User: The target is an antibiotic biosynthesis monooxygenase from Actinomycetes. Its site is mostly helical, with neighbouring strands and loops, and the binder is a nanobody.

Target sequence: MPVVYRVDKFQVPEAVRDEFWGHVRRTHEILRHQHGFLDDALLEQHSGPGRFNAVTIVRWSSEDDLPAARAAAEAGHRKAGFTPAAFFARTGIEADVANYVETTSG

Starting nanobody: EVQLVESGGGVVQPGGSLRLSCAASGFTLSSYHMYWYRQAAGIERELIAAITTSGTTYYVDSVKGRFTISRDNSENTMYLQMNSLRAEDTGLYYCARPLRPSDDSIYGSPLIWGQGTLVTVSS

Computed backbone of the complex, before any changes:
Amino acid sequence: MPVVYRVDKFQVPEAVRDEFWGHVRRTHEILRHQHGFLDDALLEQHSGPGRFNAVTIVRWSSEDDLPAARAAAEAGHRKAGFTPAAFFARTGIEADVANYVETTSG
Amino acid sequence: EVQLVESGGGVVQPGGSLRLSCAASGFTLSSYHMYWYRQAAGIERELIAAITTSGTTYYVDSVKGRFTISRDNSENTMYLQMNSLRAEDTGLYYCARPLRPSDDSIYGSPLIWGQGTLVTVSS
Repeated sequence: MPVVYRVDKFQVPEAVRDEFWGHVRRTHEILRHQHGFLDDALLEQHSGPGRFNAVTIVRWSSEDDLPAARAAAEAGHRKAGFTPAAFFARTGIEADVANYVETTSG
Repeated sequence: EVQLVESGGGVVQPGGSLRLSCAASGFTLSSYHMYWYRQAAGIERELIAAITTSGTTYYVDSVKGRFTISRDNSENTMYLQMNSLRAEDTGLYYCARPLRPSDDSIYGSPLIWGQGTLVTVSS
């Protein structure tokens, strides 16, 4: 099973920037304790014309680790009163989320 | 059209067993991570079991050892065998599939849900 890169890209309005990163940092703290977590990166756009101004990356040792991570994230969000879909709808944050694996070409 | 249809719910005594089914149509069930969720009255749905595309299973602690998730690829159906049922297992049981084959568990990625099947454990 290859390493899985979870790459989430966001367009975050300036007015909600601090609130967004607060929720992201809390979520990534939960993920860091899950089996199969390798590392993460929380990134702001530094330059360039791309439309997304925030990107988060998590590396997982296998996609078999994702169900437990989902359960832990959902439980943590519930405990914090955080409903991601409602938050994105209220703030206008756009998200492009996908899992990637490293290419096999040389 | 993608659909998930749960069945097998009912009324059972504590200590009893039920087997839930989740019949899938419009997609190949084994190509996706698949989930069972449970919702007790007045609370949010909770993921309780999962089976990955490779067949690896996951259970929350409250059901581990009592519930078994499985699938039959020839029937395109997922199952949840529930043994040693307790009053706290009462609720609506949903099967769910992610929008894409890989699980997008961060920030509430949409799932495709079945309609749910009611399990009542009465004492």

How should I read the outcomes?

Reply: Every structure and binding effect here is inferred by computation rather than measured. Each step mutates the incumbent, the best design so far, and is compared with it. Numbering is sequential along each chain and follows no antibody scheme.

User: After Tyr35Arg and Ser102Arg, how well does the nanobody bind?

Reply: Far less well, the prediction says. Tyr35 in CDR1 rests against target Pro67, while Ser102 in CDR3 only grazes the site. The variant has no reliable placement, so contacts cannot show which arginine matters.

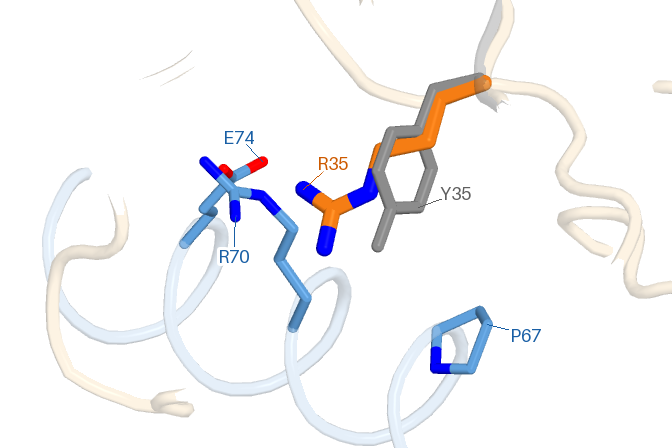
Tyr35Arg, overlaid on the earlier pose near target Pro67, Arg70 and Glu74, with the old side chain gray, the new one orange and target residues blue. Here and below, any dashes link polar atoms that lie close in one sampled model; the description keeps to bonds found in a majority of the models.

User: Does it bind better with Ser102Gly and Asp104Glu, both in CDR3?

Reply: No, it is predicted to bind worse. The Gly102 backbone hydrogen-bonds to target Asn99, but position 104 trades its salt bridge with target Arg6 for contact with Leu66. The binder's framework Leu47 also leaves target Arg70. Keeping a charge need not keep its partner.

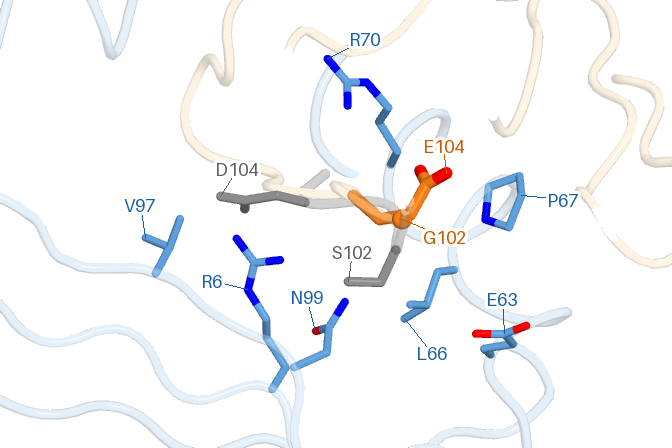
Asp104Glu and Ser102Gly with target Arg6, Leu66 and Asn99.

User: How does binding shift, if at all, with Ser54His, Thr56Glu and Ser105Asp?

Reply: It is computed to shift downward. In CDR2, His54 keeps the hydrogen bond to target Asp64 and adds packing, but Glu56 replaces its own bond to Asp64 with a nearby like charge. Repulsion plausibly outweighs the gains. Position 105 in CDR3 stays peripheral.

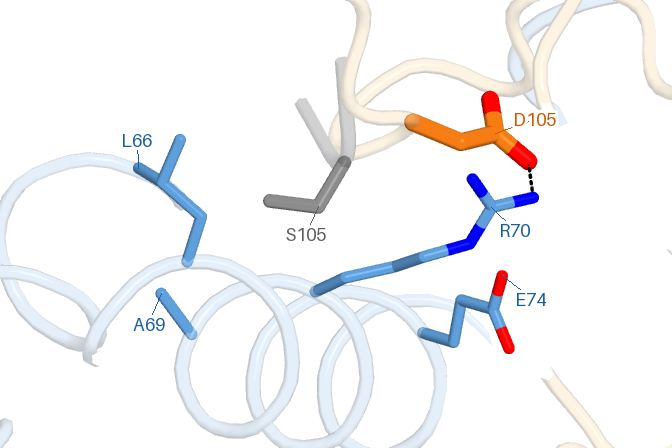
Ser105Asp with target Leu66, Arg70 and Glu74.

User: After Thr53Ile and Tyr107Arg, how well does it bind?

Reply: Much less well in the prediction, with no dependable bound arrangement. In the incumbent, CDR2's Thr53 hydrogen-bonds to target Glu63, and CDR3's Tyr107 nestles among target Phe10, Thr27, His77, Pro84 and Phe88. Isoleucine lacks the hydroxyl, and arginine brings charge to a largely nonpolar pocket, so either could be responsible.

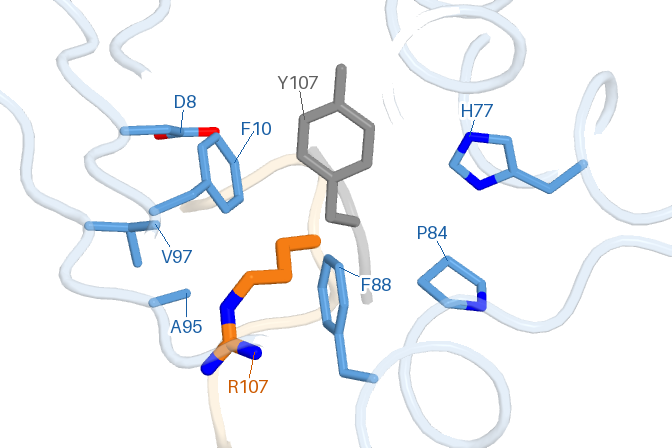
Tyr107Arg with target Phe10, His77, Pro84 and Phe88.

User: Does it bind better with Asp104Ser?

Reply: Yes, predicted binding is better, and this becomes the incumbent. The salt bridge to target Arg6 disappears, and serine merely brushes Arg6 and Asn99, so its contacts do not explain the gain. Perhaps a small neutral residue is cheaper to remove from water here than a carboxylate.

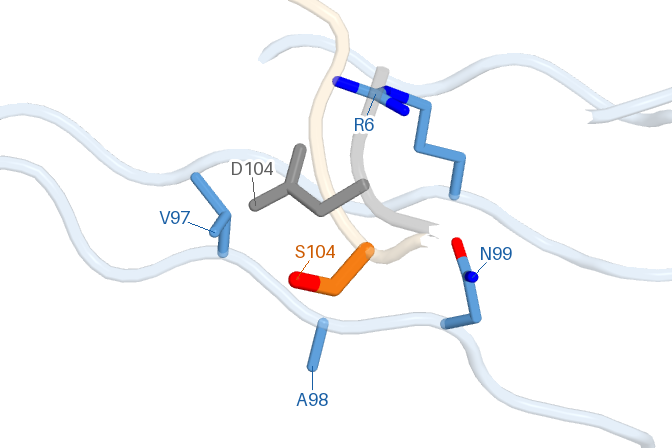
Asp104Ser with target Arg6, Val97 and Asn99.

User: How does binding shift with His33Arg, Thr53Ile and Ser104Phe?

Reply: The prediction falls sharply, and no trustworthy complex emerges. The incumbent's His33 in CDR1 lies against target Glu63 and Pro67, and both it and Thr53 hydrogen-bond to Glu63. Disturbing that patch or crowding position 104 could each hurt.

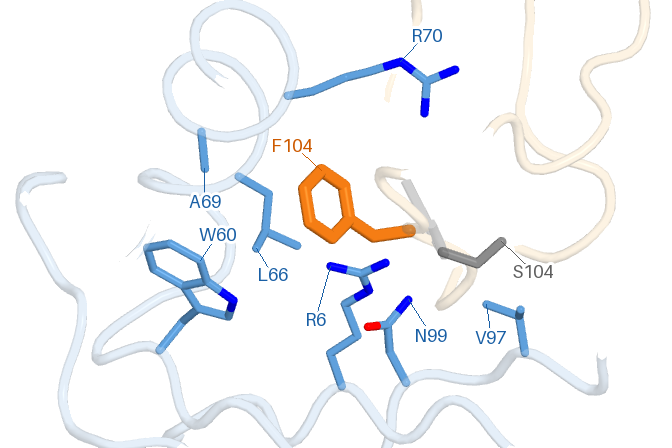
Ser104Phe with target Arg6, Trp60 and Leu66.

User: After Ala50Leu in CDR2, how well does it bind?

Reply: Less well, as modelled. Alanine touches target Pro67, and leucine reaches Ala68 too. The framework gains bonds to target Arg78, but binder His33 loses target Glu63, and binder Tyr37 loses its hydrogen bond to Arg70. The added bulk seems to displace its neighbours.

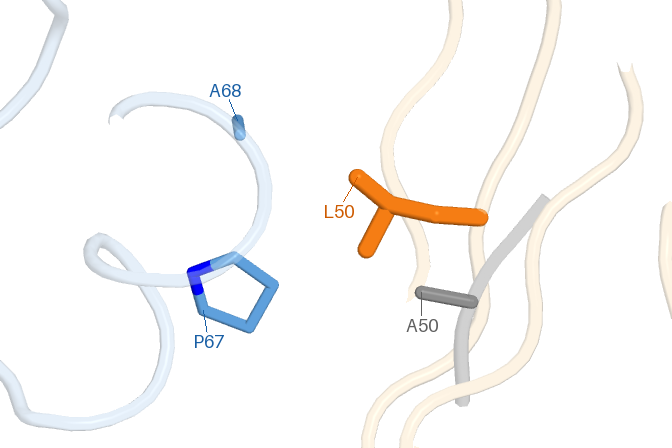
Ala50Leu with target Pro67 and Ala68.

User: Does it bind better with Ala50Thr?

Reply: No, the prediction is worse. Threonine still meets target Pro67, and binder Ser105 gains a backbone bond to target Arg70, but binder Glu44 and Thr56 lose their packing against Arg78 and Asp64. Position 50 apparently has little spare room.

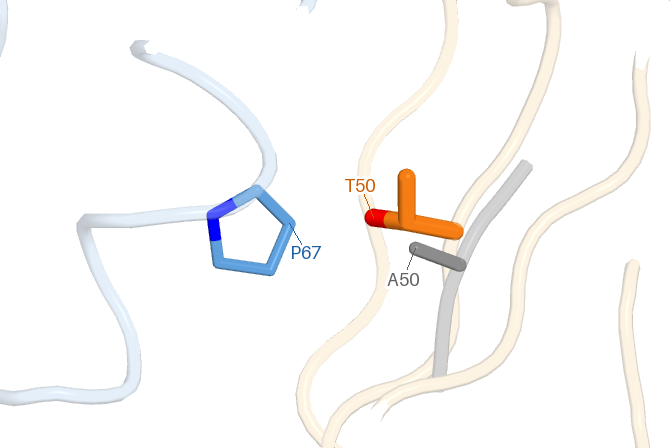
Ala50Thr with target Pro67.

User: Can you tell me how binding shifts with Ala50Val, Ser105Tyr and Leu111Glu?

Reply: Steeply downward, by computation. Val50 keeps target Pro67, but binder His33 loses Glu63, as with leucine. Tyr105 swaps a hydrogen bond to target Arg6 for a backbone bond to Arg70. In CDR3, Glu111 gives up leucine's packing against Arg70 and forms no lasting contact, despite their opposite charges. Any of these may contribute.

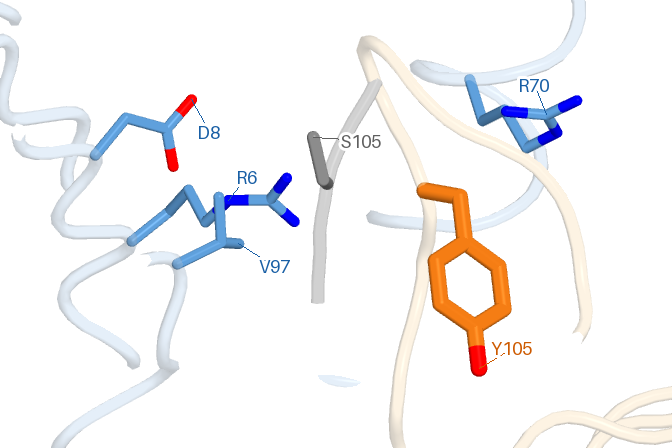
Ser105Tyr with target Arg6, Asp8 and Arg70.

User: After Ser54Thr, Tyr107Lys and Ser109Asp, how well does it bind?

Reply: It is expected to bind far less well. Thr54 retains the bond to target Asp64. Lys107 leaves the aromatic pocket for a salt bridge with target Asp8 and hydrogen bonds to target His28 and Thr56. CDR3's Asp109 exchanges a backbone bond to target Arg70 for a salt bridge with Arg6. These polar links may be poor compensation for a buried ring.

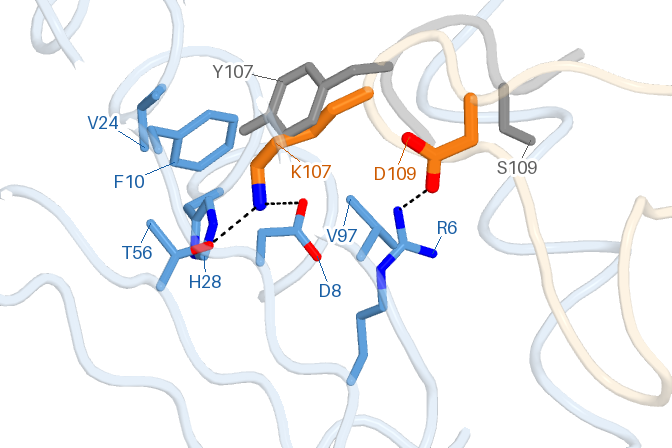
Tyr107Lys and Ser109Asp with target Arg6, Asp8 and His28.

User: Does it bind better with His33Tyr and Ser104Met?

Reply: No, it is predicted to be much worse. Tyr33 hydrogen-bonds to target Glu63, and Met104 reaches target Leu66 and Arg6. However, binder Tyr35 loses target Pro67, while Ser105 and Ser109 lose their bonds to Arg6 and Arg70. The larger residues may gain contacts at their neighbours' expense.

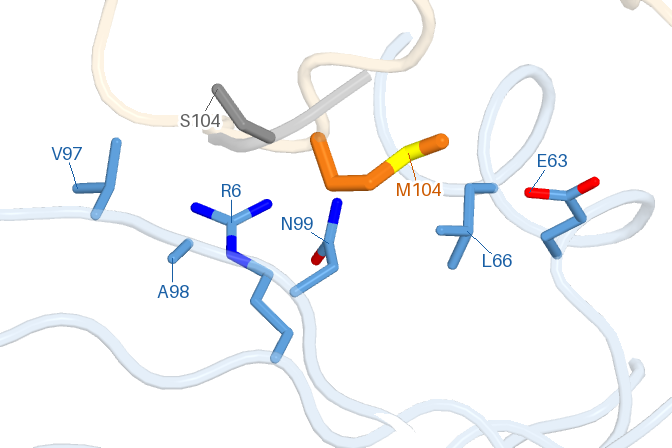
Ser104Met with target Arg6, Leu66 and Asn99.

User: How does binding shift with Ser105Gln and Ser109Tyr?

Reply: Modelled binding drops a long way. Gln105 loses serine's hydrogen bond to target Arg6. Tyr109 leans on target Ala95 and Val97 but lacks the backbone bond to Arg70. The loop may tolerate this pair of larger side chains poorly.

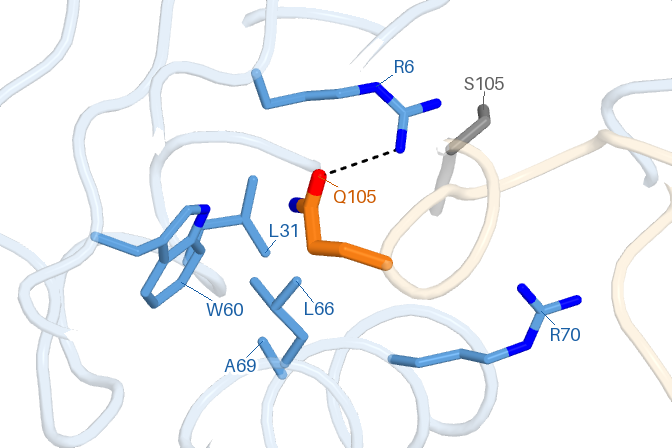
Ser105Gln, with the old binder overlaid on the new pose, near target Arg6, Leu66 and Arg70.

User: After His33Gln, how well does it bind?

Reply: About as well as before in the prediction, so the incumbent stays. Glutamine preserves the hydrogen bond to the backbone of target Glu63 and the contact with Pro67, suggesting that histidine's ring is dispensable.

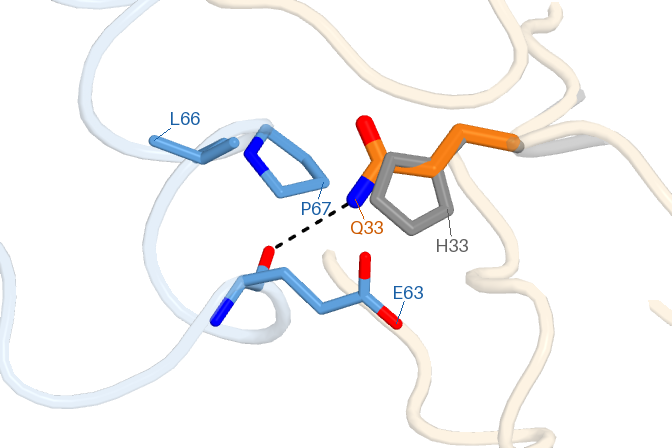
His33Gln with target Glu63, Leu66 and Pro67.

User: Does it bind better with Thr53Asn, Ser104Trp and Ser109Tyr?

Reply: No, computed binding is far worse, with no credible placement. The incumbent's Thr53 and Ser109 bond to target Glu63 and Arg70, and Ser104 skims Arg6. Tryptophan might crowd the loop, but the effects cannot be separated.

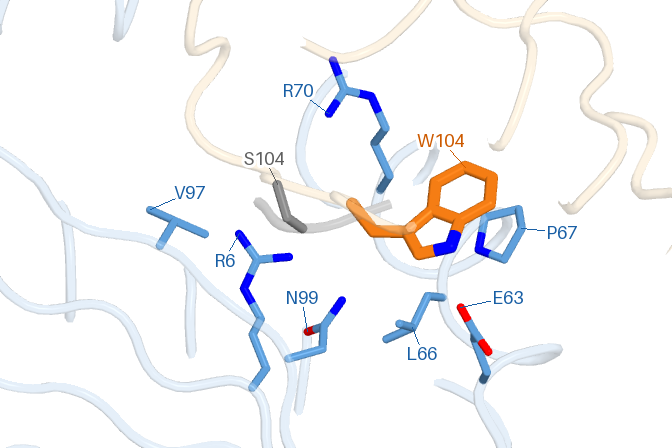
Ser104Trp with target Arg6, Leu66 and Arg70.

User: How does binding shift, if at all, with Ala50Arg, Ser54Gly and Asp103Lys?

Reply: Strongly downward in the prediction, leaving the bound geometry uncertain. Arginine adds bulk where alanine meets target Pro67, and glycine removes the hydroxyl facing target Asp64. Lysine reverses a CDR3 charge lying near target Arg70. Each is a plausible liability.

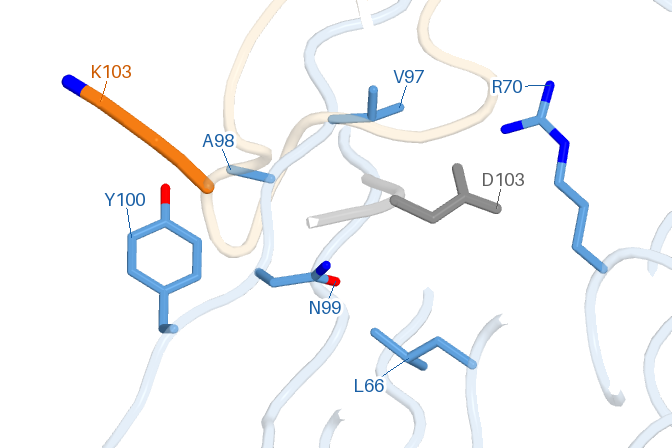
Asp103Lys, overlaid on the earlier pose, with target Arg70, Val97 and Asn99.

User: After His33Phe and Ser102Gly, how well does it bind?

Reply: About equally well, as modelled, and neither mutation is kept. Phe33 sits against target Glu63, Leu66 and Pro67 without histidine's hydrogen bond, while Gly102 gains a backbone bond to target Asn99. A backbone bond to target Arg70 passes from binder Ser109 to Ser105. Gains and losses appear to balance.

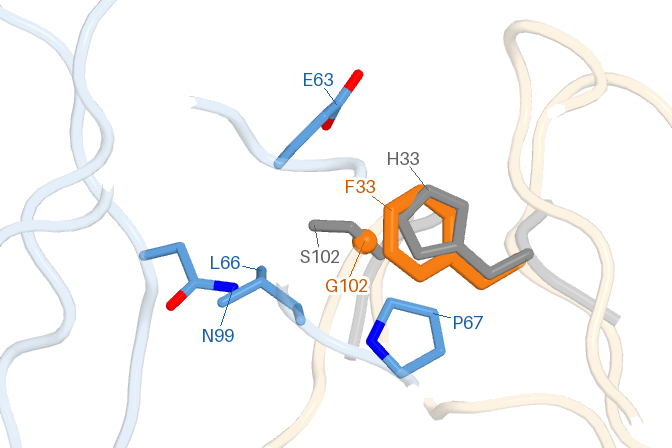
His33Phe and Ser102Gly with target Glu63, Pro67 and Asn99.

User: Does it bind better with Ser104Asp, Ser105Gln and Leu111Ile?

Reply: No, it is expected to bind worse. The restored Asp104 forms a salt bridge with target Arg70, Gln105 trades target Arg6 for Arg70 and Val97, and Ile111 keeps leucine's contact with Arg70. Binder His33 and Ser109 lose hydrogen bonds. This fits a preference for serine at 104, though the other mutations may contribute.

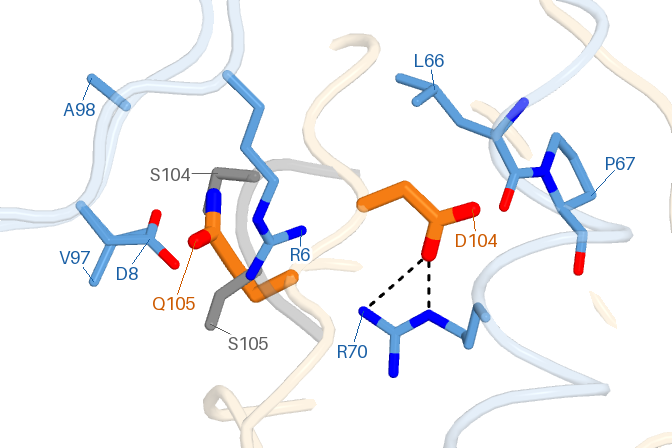
Ser104Asp and Ser105Gln with target Arg6, Arg70 and Val97.

User: How does binding shift with Tyr58Phe and Ser109Glu?

Reply: It is predicted to shift upward, and both mutations join the incumbent. Phe58 in CDR2 keeps target Ala68 and Ala71 and adds Pro67, a nonpolar patch suited to a plain ring. Glu109 replaces the backbone bond to target Arg70 with a salt bridge to Arg6 and contact with Val97, while binder Ser105 releases Arg6. Either mutation could supply the gain. Asp109 makes similar contacts in the earlier variant, where losing Tyr107 may mask any benefit.

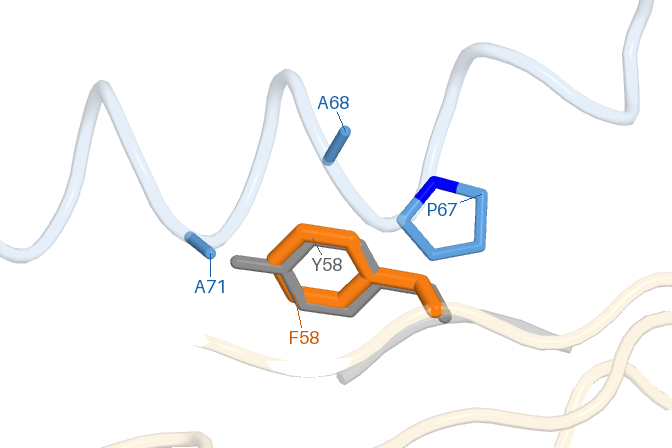
Tyr58Phe with target Pro67, Ala68 and Ala71.

User: After His33Phe, Ser54Arg and Arg100Tyr, how well does it bind?

Reply: Better, the prediction says, making this the incumbent. Arg54 turns a hydrogen bond with target Asp64 into a salt bridge and touches target Met1. Phe33 stays against Glu63 and Pro67 but loses the hydrogen bond. CDR3 position 100 has no persistent target contact before or after. The charge pairing is an appealing explanation, but no step isolates it.

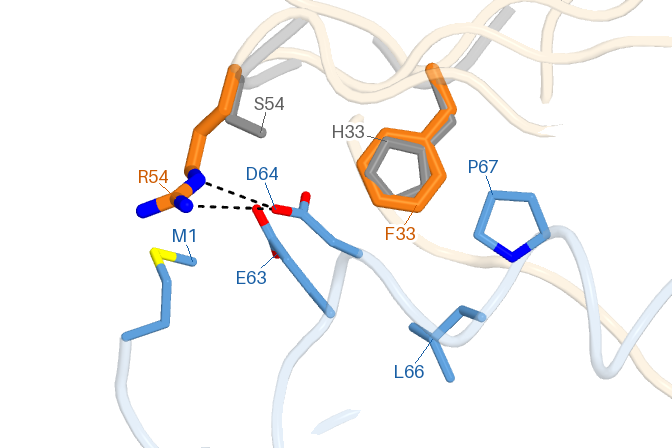
His33Phe and Ser54Arg with target Met1, Glu63, Asp64 and Pro67.

User: Which design is best overall?

Reply: That incumbent, carrying His33Phe, Ser54Arg, Tyr58Phe, Arg100Tyr, Asp104Ser and Ser109Glu. It is predicted to bind far better than the start, with a confidently modelled interface.

Final sequence: EVQLVESGGGVVQPGGSLRLSCAASGFTLSSYFMYWYRQAAGIERELIAAITTRGTTFYVDSVKGRFTISRDNSENTMYLQMNSLRAEDTGLYYCARPLYPSDSSIYGEPLIWGQGTLVTVSS

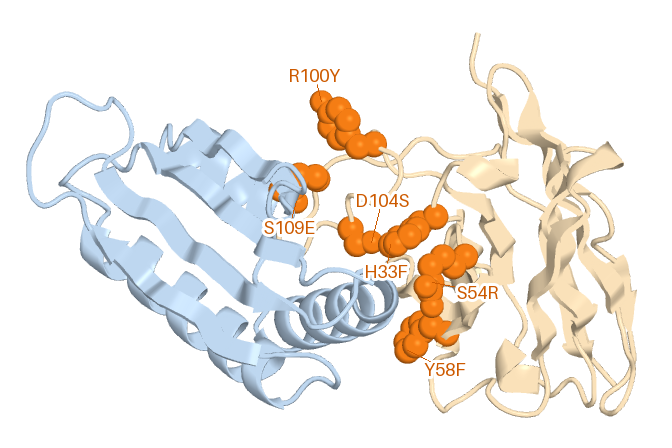
The final complex, with the target pale blue, the binder pale orange and side chains that differ from the start as orange spheres.

User: What does this target want from a binder?

Reply: The predictions favor nonpolar cover for target Pro67, Ala68 and Ala71, supplied by binder Phe33, Tyr35, Phe58 and a small Ala50, although position 33 also accepts histidine or glutamine. Target Asp64 suits hydrogen-bond donors or positive charge, from binder Thr52, Thr56 and Arg54. Framework Tyr37 bonds to target Arg70 and Glu74, with binder Leu47 and Leu111 flanking Arg70.

In CDR3, they favor aromatic Tyr107 in the pocket around target Phe10 and Phe88, nonpolar Ile106 beside target Leu31, and acidic Asp103 and Glu109 facing target Arg6. Small, neutral Ser104 is the only improvement shown by a lone mutation.

They disfavor enlarging binder position 50. Combined mutations also argue, less directly, against bulk at 104, replacing Thr53 or Ser105, positive charge at 107 and an acid beside target Asp64. A new contact counts for little in these predictions if the surrounding fit suffers.